User: How can a nanobody grip a site on feliform interleukin-3 where greasy helical side chains lie among charged and polar ones, beside a proline-containing loop?

Target: MSNLPIMYLLLLLLGFQAPQAQGRPFPTYQLNQYLAKIDEIMQILNKLPLPSQDPLDPNETETLRENTLLRPNLDAFLKAAENFHEDGLLIWKNLKEFLPLLPTPTPRGNPIHIEEDNWVDFQRKLTKYLEILDNFLNFKEKH

Starting nanobody: EVQLVESGGGVVQPGGSLRLSCVASRIRFPLYIMAWYRQTPGNQRDWLATITSVDNKAYADSVKGRFTVSRDNAKNTVYLQMNSLRPEDTALYYCRDKFRDYWGQGTLVTVSS

Structure prediction before any mutation:
Amino acid sequence: MSNLPIMYLLLLLLGFQAPQAQGRPFPTYQLNQYLAKIDEIMQILNKLPLPSQDPLDPNETETLRENTLLRPNLDAFLKAAENFHEDGLLIWKNLKEFLPLLPTPTPRGNPIHIEEDNWVDFQRKLTKYLEILDNFLNFKEKH
Amino acid sequence: EVQLVESGGGVVQPGGSLRLSCVASRIRFPLYIMAWYRQTPGNQRDWLATITSVDNKAYADSVKGRFTVSRDNAKNTVYLQMNSLRPEDTALYYCRDKFRDYWGQGTLVTVSS
């Protein structure tokens, strides 16, 4: 309930804060919450070992890295999770919490394609997406 | 910045054993998916083994039964135990954090007859 889903990462960067007694601890609490959500998703994804695995197609990697597709890609993973029963439900529950954190600019291109009912394809692409999502949310600016 | 440092390489006779270590530092997350690769001159890196944070493991056919991957989460370290080494195992060995897509610098293993 104390979730602030209307807060975008960009709003946090611009310093928009609720005028409260004691400046909102929400950015610190929210950062800790999203790390825990990524951890829970990764524990589910890690149930299957990754055998010798080719890297993602460069086009797929480019699509996952496109900032204007960050929200459409999340929507694609949420929809794909519906195909994986209990594990998919648990992933969906954790992943949907990122929706209010993402901006909605005009997309440049189509969202990531996830092969229907293909857990390995879903696992590979979501693992990469979560790394990209963490980088976006962490405001990681290194040279 | 995440840093991966491999160690434990060296010169060993055929049939011998070595244990490689990969120590990770400056990490924000557990080591979710760690893998070992090797590379000989002029070739691509070959995948050898993967270990996940829930201790699921997978091996390339070429090393099954001879190599064992393991981890010590308290030390942020992943190991590769290599037994029954053969001259064809001579290579530069790398660990990789597959979640963050970082590579270590590698450690050289030479199996000399």

Reply: It has to cover nonpolar surface while finding partners for any polar groups it buries. All structures and outcomes here are model predictions, untested by experiment. Swaps are always in the nanobody, and numbering runs sequentially along each chain, without an antibody numbering scheme.

User: What happens with Lys98 to Phe and Phe99 to Glu, in CDR3?

Reply: The calculation strongly disfavors this candidate, and no reliable pose emerges. Lys98 only grazes target Gln53, but Phe99 rests on target Met42, Leu130 and Glu131, where a carboxylate would plausibly be unwelcome.

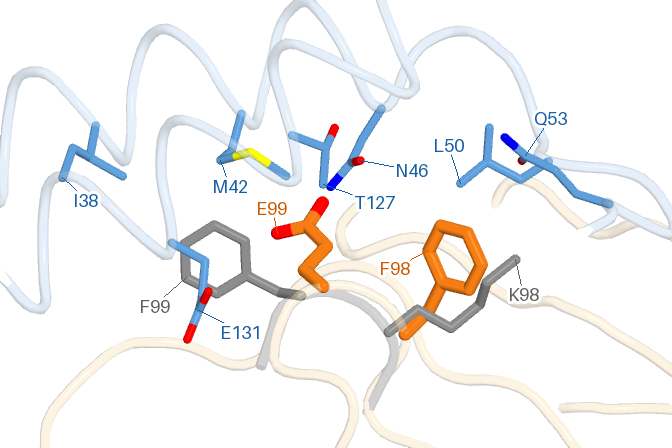
Lys98 to Phe and Phe99 to Glu, overlaid on the earlier pose near target Met42, Gln53 and Glu131, with old side chains gray, new ones orange and target residues blue. In every panel, a dashed line is a polar contact in that particular model; only those that persist from model to model count as bonds in the text.

User: And Thr52 to Ala with Phe99 to His?

Reply: These are predicted to destabilize the complex greatly, leaving its geometry uncertain. Alanine lacks the hydroxyl with which CDR2's Thr52 can bond to the backbone of target Asn46, and histidine is more polar than phenylalanine. Either could matter.

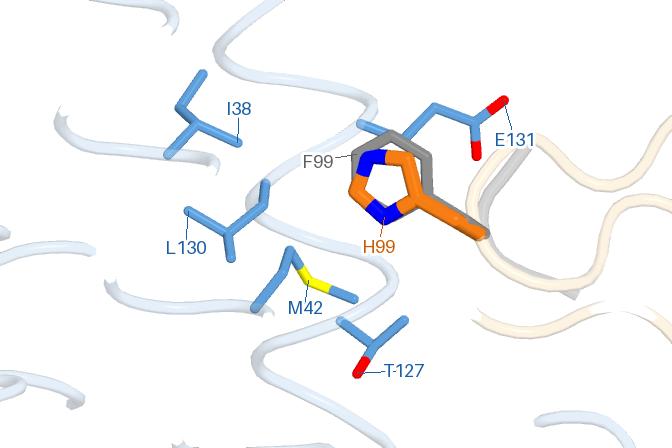
Phe99 to His beside target Met42, Leu130 and Glu131.

User: In CDR1, what about Phe29 to Arg and Tyr32 to Pro?

Reply: Both together are heavily disfavored, with no dependable pose. Phe29 lies against target Leu35, Ile38 and Asp134. Tyr32 covers target Asp39 and Met42, hydrogen-bonds to Asp39 and reaches Asn46 through its backbone. Proline removes both the ring and the backbone NH.

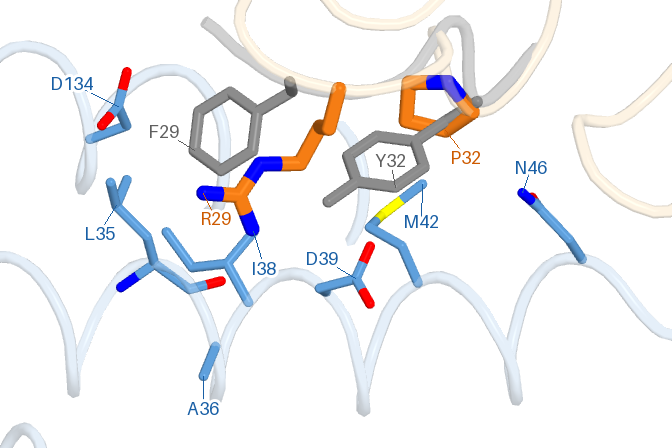
Phe29 to Arg and Tyr32 to Pro, overlaid on the earlier pose near target Leu35, Asp39 and Met42.

User: Arg28 to Leu with Tyr32 to Leu?

Reply: A large destabilization is predicted, and the model cannot place the nanobody reliably. Arg28 forms a salt bridge with target Asp134 and hydrogen bonds with target Tyr34 and Asn138. Leucine side chains can replace none of the polar contacts at either position.

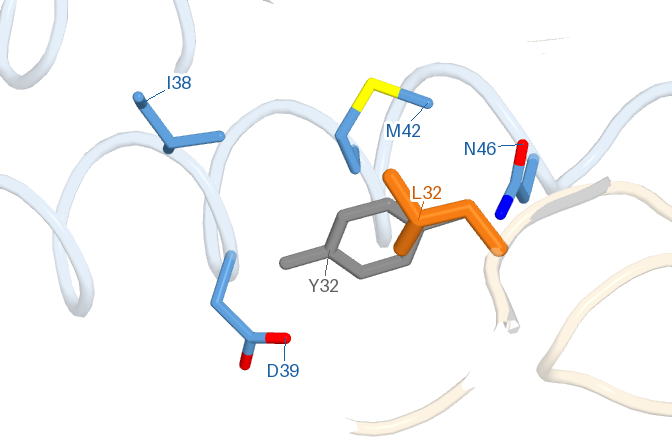
Tyr32 to Leu, overlaid on the earlier pose near target Ile38, Asp39 and Met42.

User: How do Arg26 to Thr and Phe29 to Ile fare?

Reply: They are predicted to stabilize the complex, making this candidate the running best. Position 26 has no steady contact before or after. Ile29 keeps target Leu35 and Asp134 but leaves Ile38, which Tyr32 picks up. Val54 gains target Gln43, while Arg28 loses its hydrogen bond to Asn138. The smaller side chain may let its neighbors settle, though neither swap is tested alone.

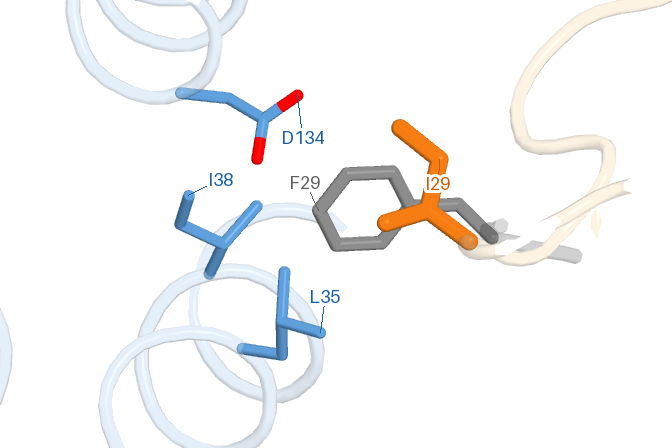
Phe29 to Ile among target Leu35, Ile38 and Asp134.

User: From there, Tyr32 to Phe and Val54 to Gly?

Reply: The pair is strongly disfavored. Phe32 preserves the packing but loses the hydrogen bonds to target Asp39. Gly54, with no side chain, largely gives up valine's contact with target Gln43 and Asn46.

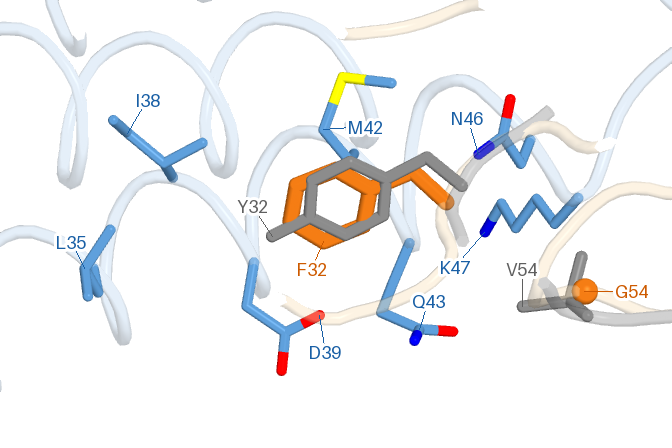
Tyr32 to Phe and Val54 to Gly near target Asp39, Gln43 and Asn46.

User: What of Arg28 to Gln with Pro30 to Gly?

Reply: The prediction is a much less stable complex, without a trustworthy pose. Glutamine cannot form the salt bridge to target Asp134. Pro30 only brushes target Asp39, but glycine may loosen CDR1.

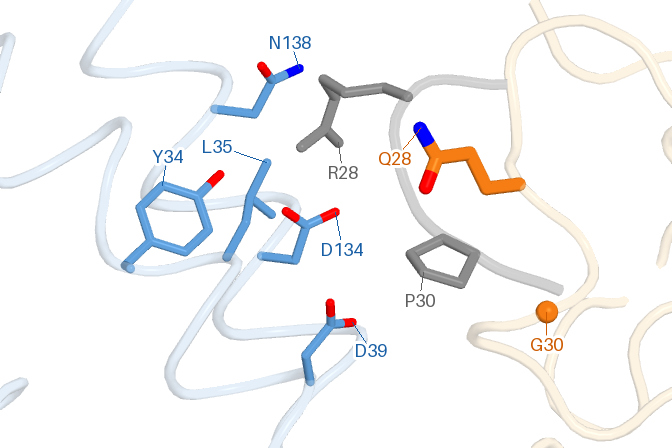
Arg28 to Gln and Pro30 to Gly, overlaid on the earlier pose near target Asp39, Asp134 and Asn138.

User: Ile29 to Gly and Thr52 to Ser?

Reply: This candidate is sharply disfavored, and its placement is unresolved. Glycine removes the side chain touching target Leu35 and Asp134. Serine retains a hydroxyl but lacks threonine's methyl beside target Asn46, so lost packing is a plausible cause.

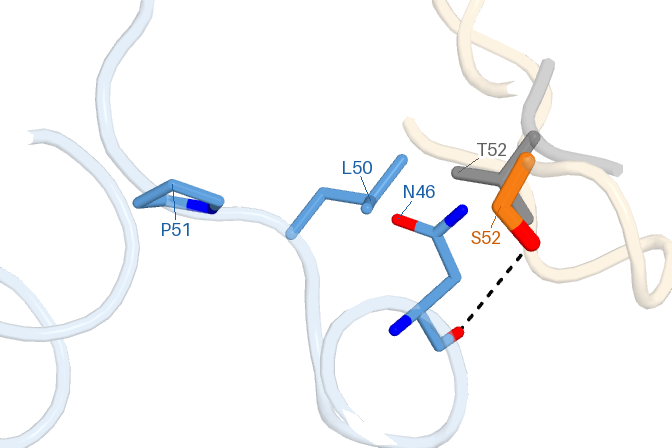
Thr52 to Ser near target Asn46, Leu50 and Pro51.

User: What does Ser53 to Asn do?

Reply: The calculation favors it, and it joins the running best. Ser53 by now scarcely reaches target Asn46, whereas Asn53 hydrogen-bonds to it. The longer amide side chain probably closes the gap.

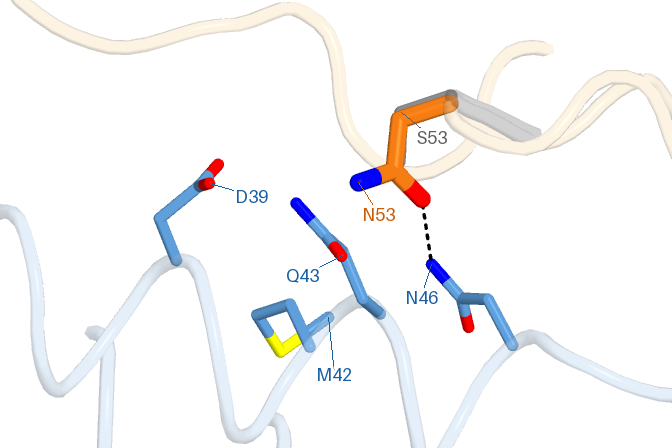
Ser53 to Asn near target Gln43 and Asn46.

User: And Asn56 to Trp, also in CDR2?

Reply: That is predicted to destabilize the complex. Tryptophan lies against target Pro49 and Leu50 but forfeits asparagine's hydrogen bonds to the backbone of target Asn46 and Lys47. The new packing apparently does not repay them.

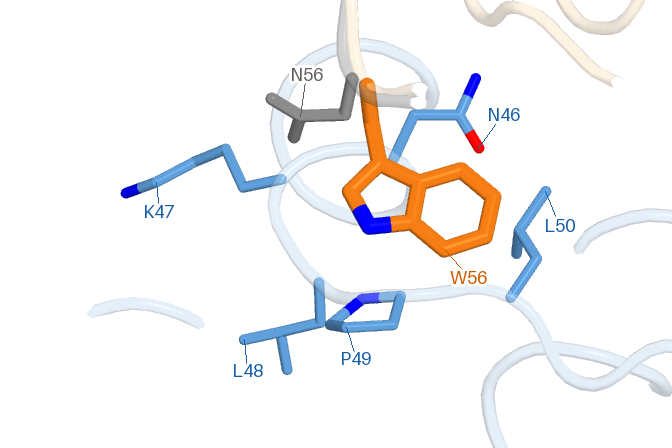
Asn56 to Trp beside target Asn46, Lys47, Pro49 and Leu50.

User: Tyr32 to Phe by itself?

Reply: It is disfavored. Both rings cover target Ile38, Asp39 and Met42, and both residues keep the backbone bond to Asn46. Tyr32 shows no hydrogen bond to Asp39 in the running best, so the contacts do not explain the preference.

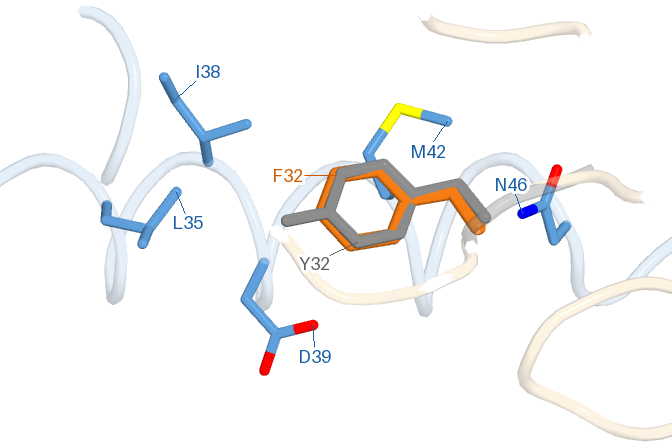
Tyr32 to Phe against target Ile38, Asp39 and Met42.

User: How about Ile29 to His with Asn56 to Arg?

Reply: Predicted stability falls. His29 adds contact with target Ile38 and a hydrogen bond to Asp134, and Arg28 regains its bond to Asn138. Arg56 spreads along target Lys47, Leu48 and Pro49, keeping the bond to Lys47's backbone but losing the one to Asn46. That loss, shared with Trp56, may outweigh the gains.

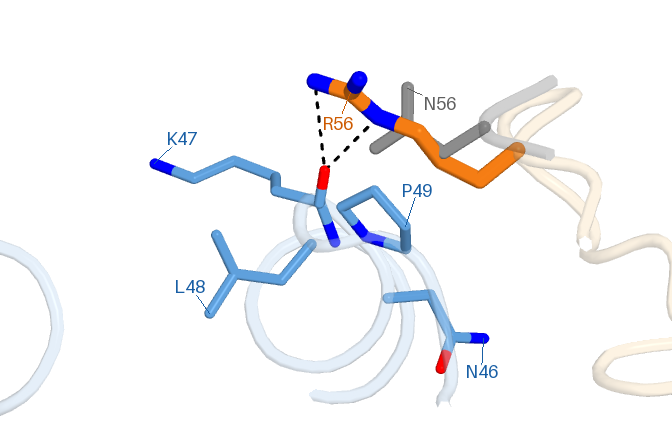
Asn56 to Arg along target Asn46, Lys47, Leu48 and Pro49.

User: Ile33 to Ser and Lys57 to Ala?

Reply: The calculation disfavors them by a wide margin. Position 33 trades packing on target Met42 and Asn46 for a hydrogen bond to Asn46, while position 57 contributes little contact either way. Other residues gain contacts with the target loop, but Tyr32, Val54 and Asn56 each lose one with Asn46, suggesting an unhelpful shift in the pose.

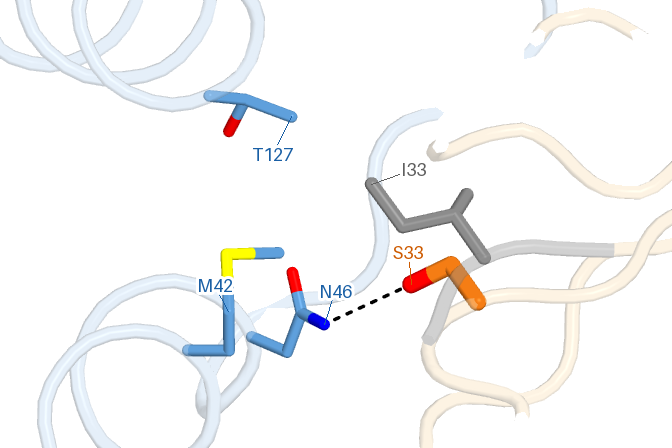
Ile33 to Ser near target Met42 and Asn46.

User: What about Thr50 to Tyr and Lys98 to Arg?

Reply: These are predicted to stabilize the complex, and both enter the running best. Thr50 has no steady contact, whereas Tyr50 leans on target Leu50 and bonds to its backbone. Lys98 bonds to the backbone of target Ser52; Arg98 instead bonds to that of Pro51 and forms a salt bridge with Asp54. The nanobody's Ile33 and Thr52 also gain Leu50, and its framework Trp47 meets Ser52. Fuller engagement of the loop likely helps, though the credit cannot be divided.

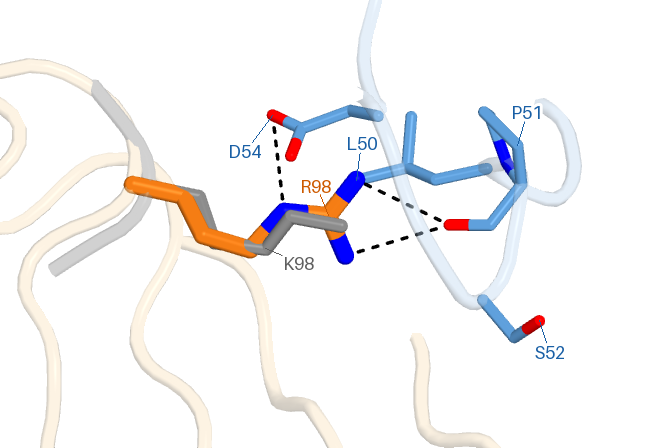
Lys98 to Arg beside target Pro51, Ser52 and Asp54.

User: Arg28 to Asn alone?

Reply: It is strongly disfavored, and no convincing pose forms. Short, neutral asparagine cannot reproduce the salt bridge to target Asp134, and may not reach Asn138. This isolated swap supports the importance of Arg28.

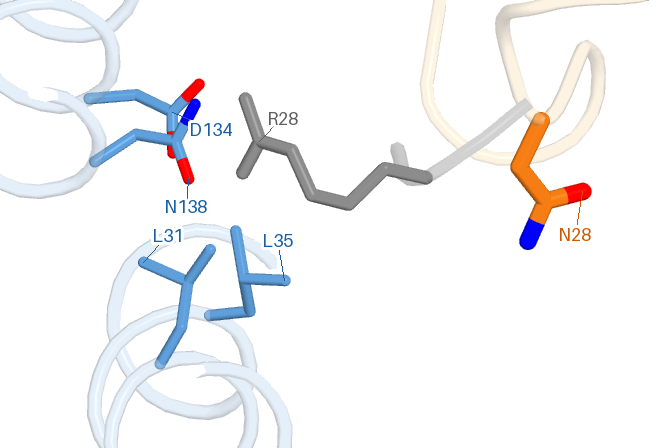
Arg28 to Asn, overlaid on the earlier pose near target Asp134 and Asn138.

User: And Arg28 to Asn together with Phe99 to Ile?

Reply: The complex is predicted to be far less stable. Asn28 finds no steady partner. Ile99 keeps target Thr127 and Glu131 and adds a backbone bond to Lys128, but loses Met42 and Leu130. Arg100 also loses its links to target Glu131 and Asn135. Since Asn28 is costly alone, isoleucine's share is unclear.

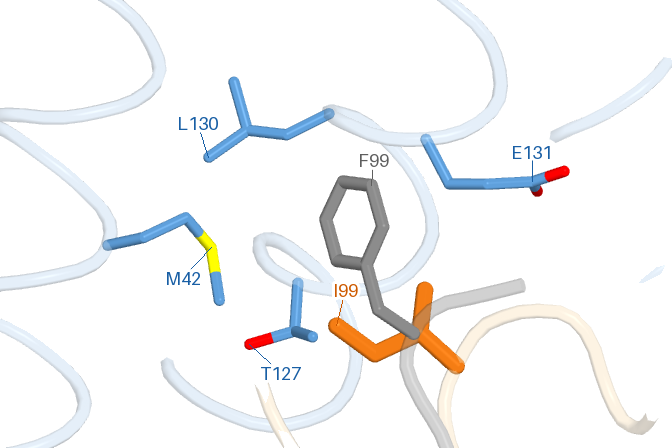
Phe99 to Ile among target Met42, Thr127, Leu130 and Glu131.

User: Which design comes out best overall?

Reply: The one carrying Thr26, Ile29, Tyr50, Asn53 and Arg98. It is greatly favored over the start, with a confidently predicted interface.

Final nanobody: EVQLVESGGGVVQPGGSLRLSCVASTIRIPLYIMAWYRQTPGNQRDWLAYITNVDNKAYADSVKGRFTVSRDNAKNTVYLQMNSLRPEDTALYYCRDRFRDYWGQGTLVTVSS

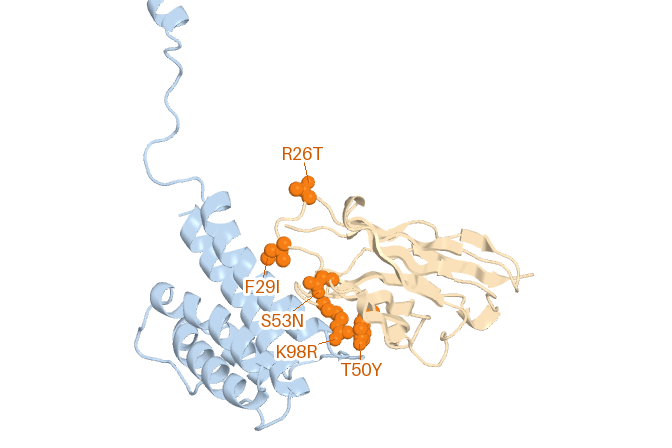
The whole final complex, with the target pale blue, the nanobody pale orange and side chains that differ from the start as orange spheres.

User: What does this target want from a binder?

Reply: The predictions favor arginines facing its acids: Arg28 at target Asp134, Arg100 at Glu131 and Asp134, and Arg96 and Arg98 at Asp54. They favor the rings of Tyr32 and Phe99 around target Met42, with nonpolar isoleucines at binder positions 29 and 33. Target Asn46 suits a close fit from Thr52 and Val54, plus hydrogen bonds from Asn53 and Asn56, while Tyr50 engages the loop at target Leu50.

Single swaps argue against replacing Arg28 with a short neutral residue, removing Tyr32's hydroxyl or putting a bulky ring at position 56. Paired swaps suggest, less firmly, avoiding polar residues at position 99 and stripping contact side chains down to glycine.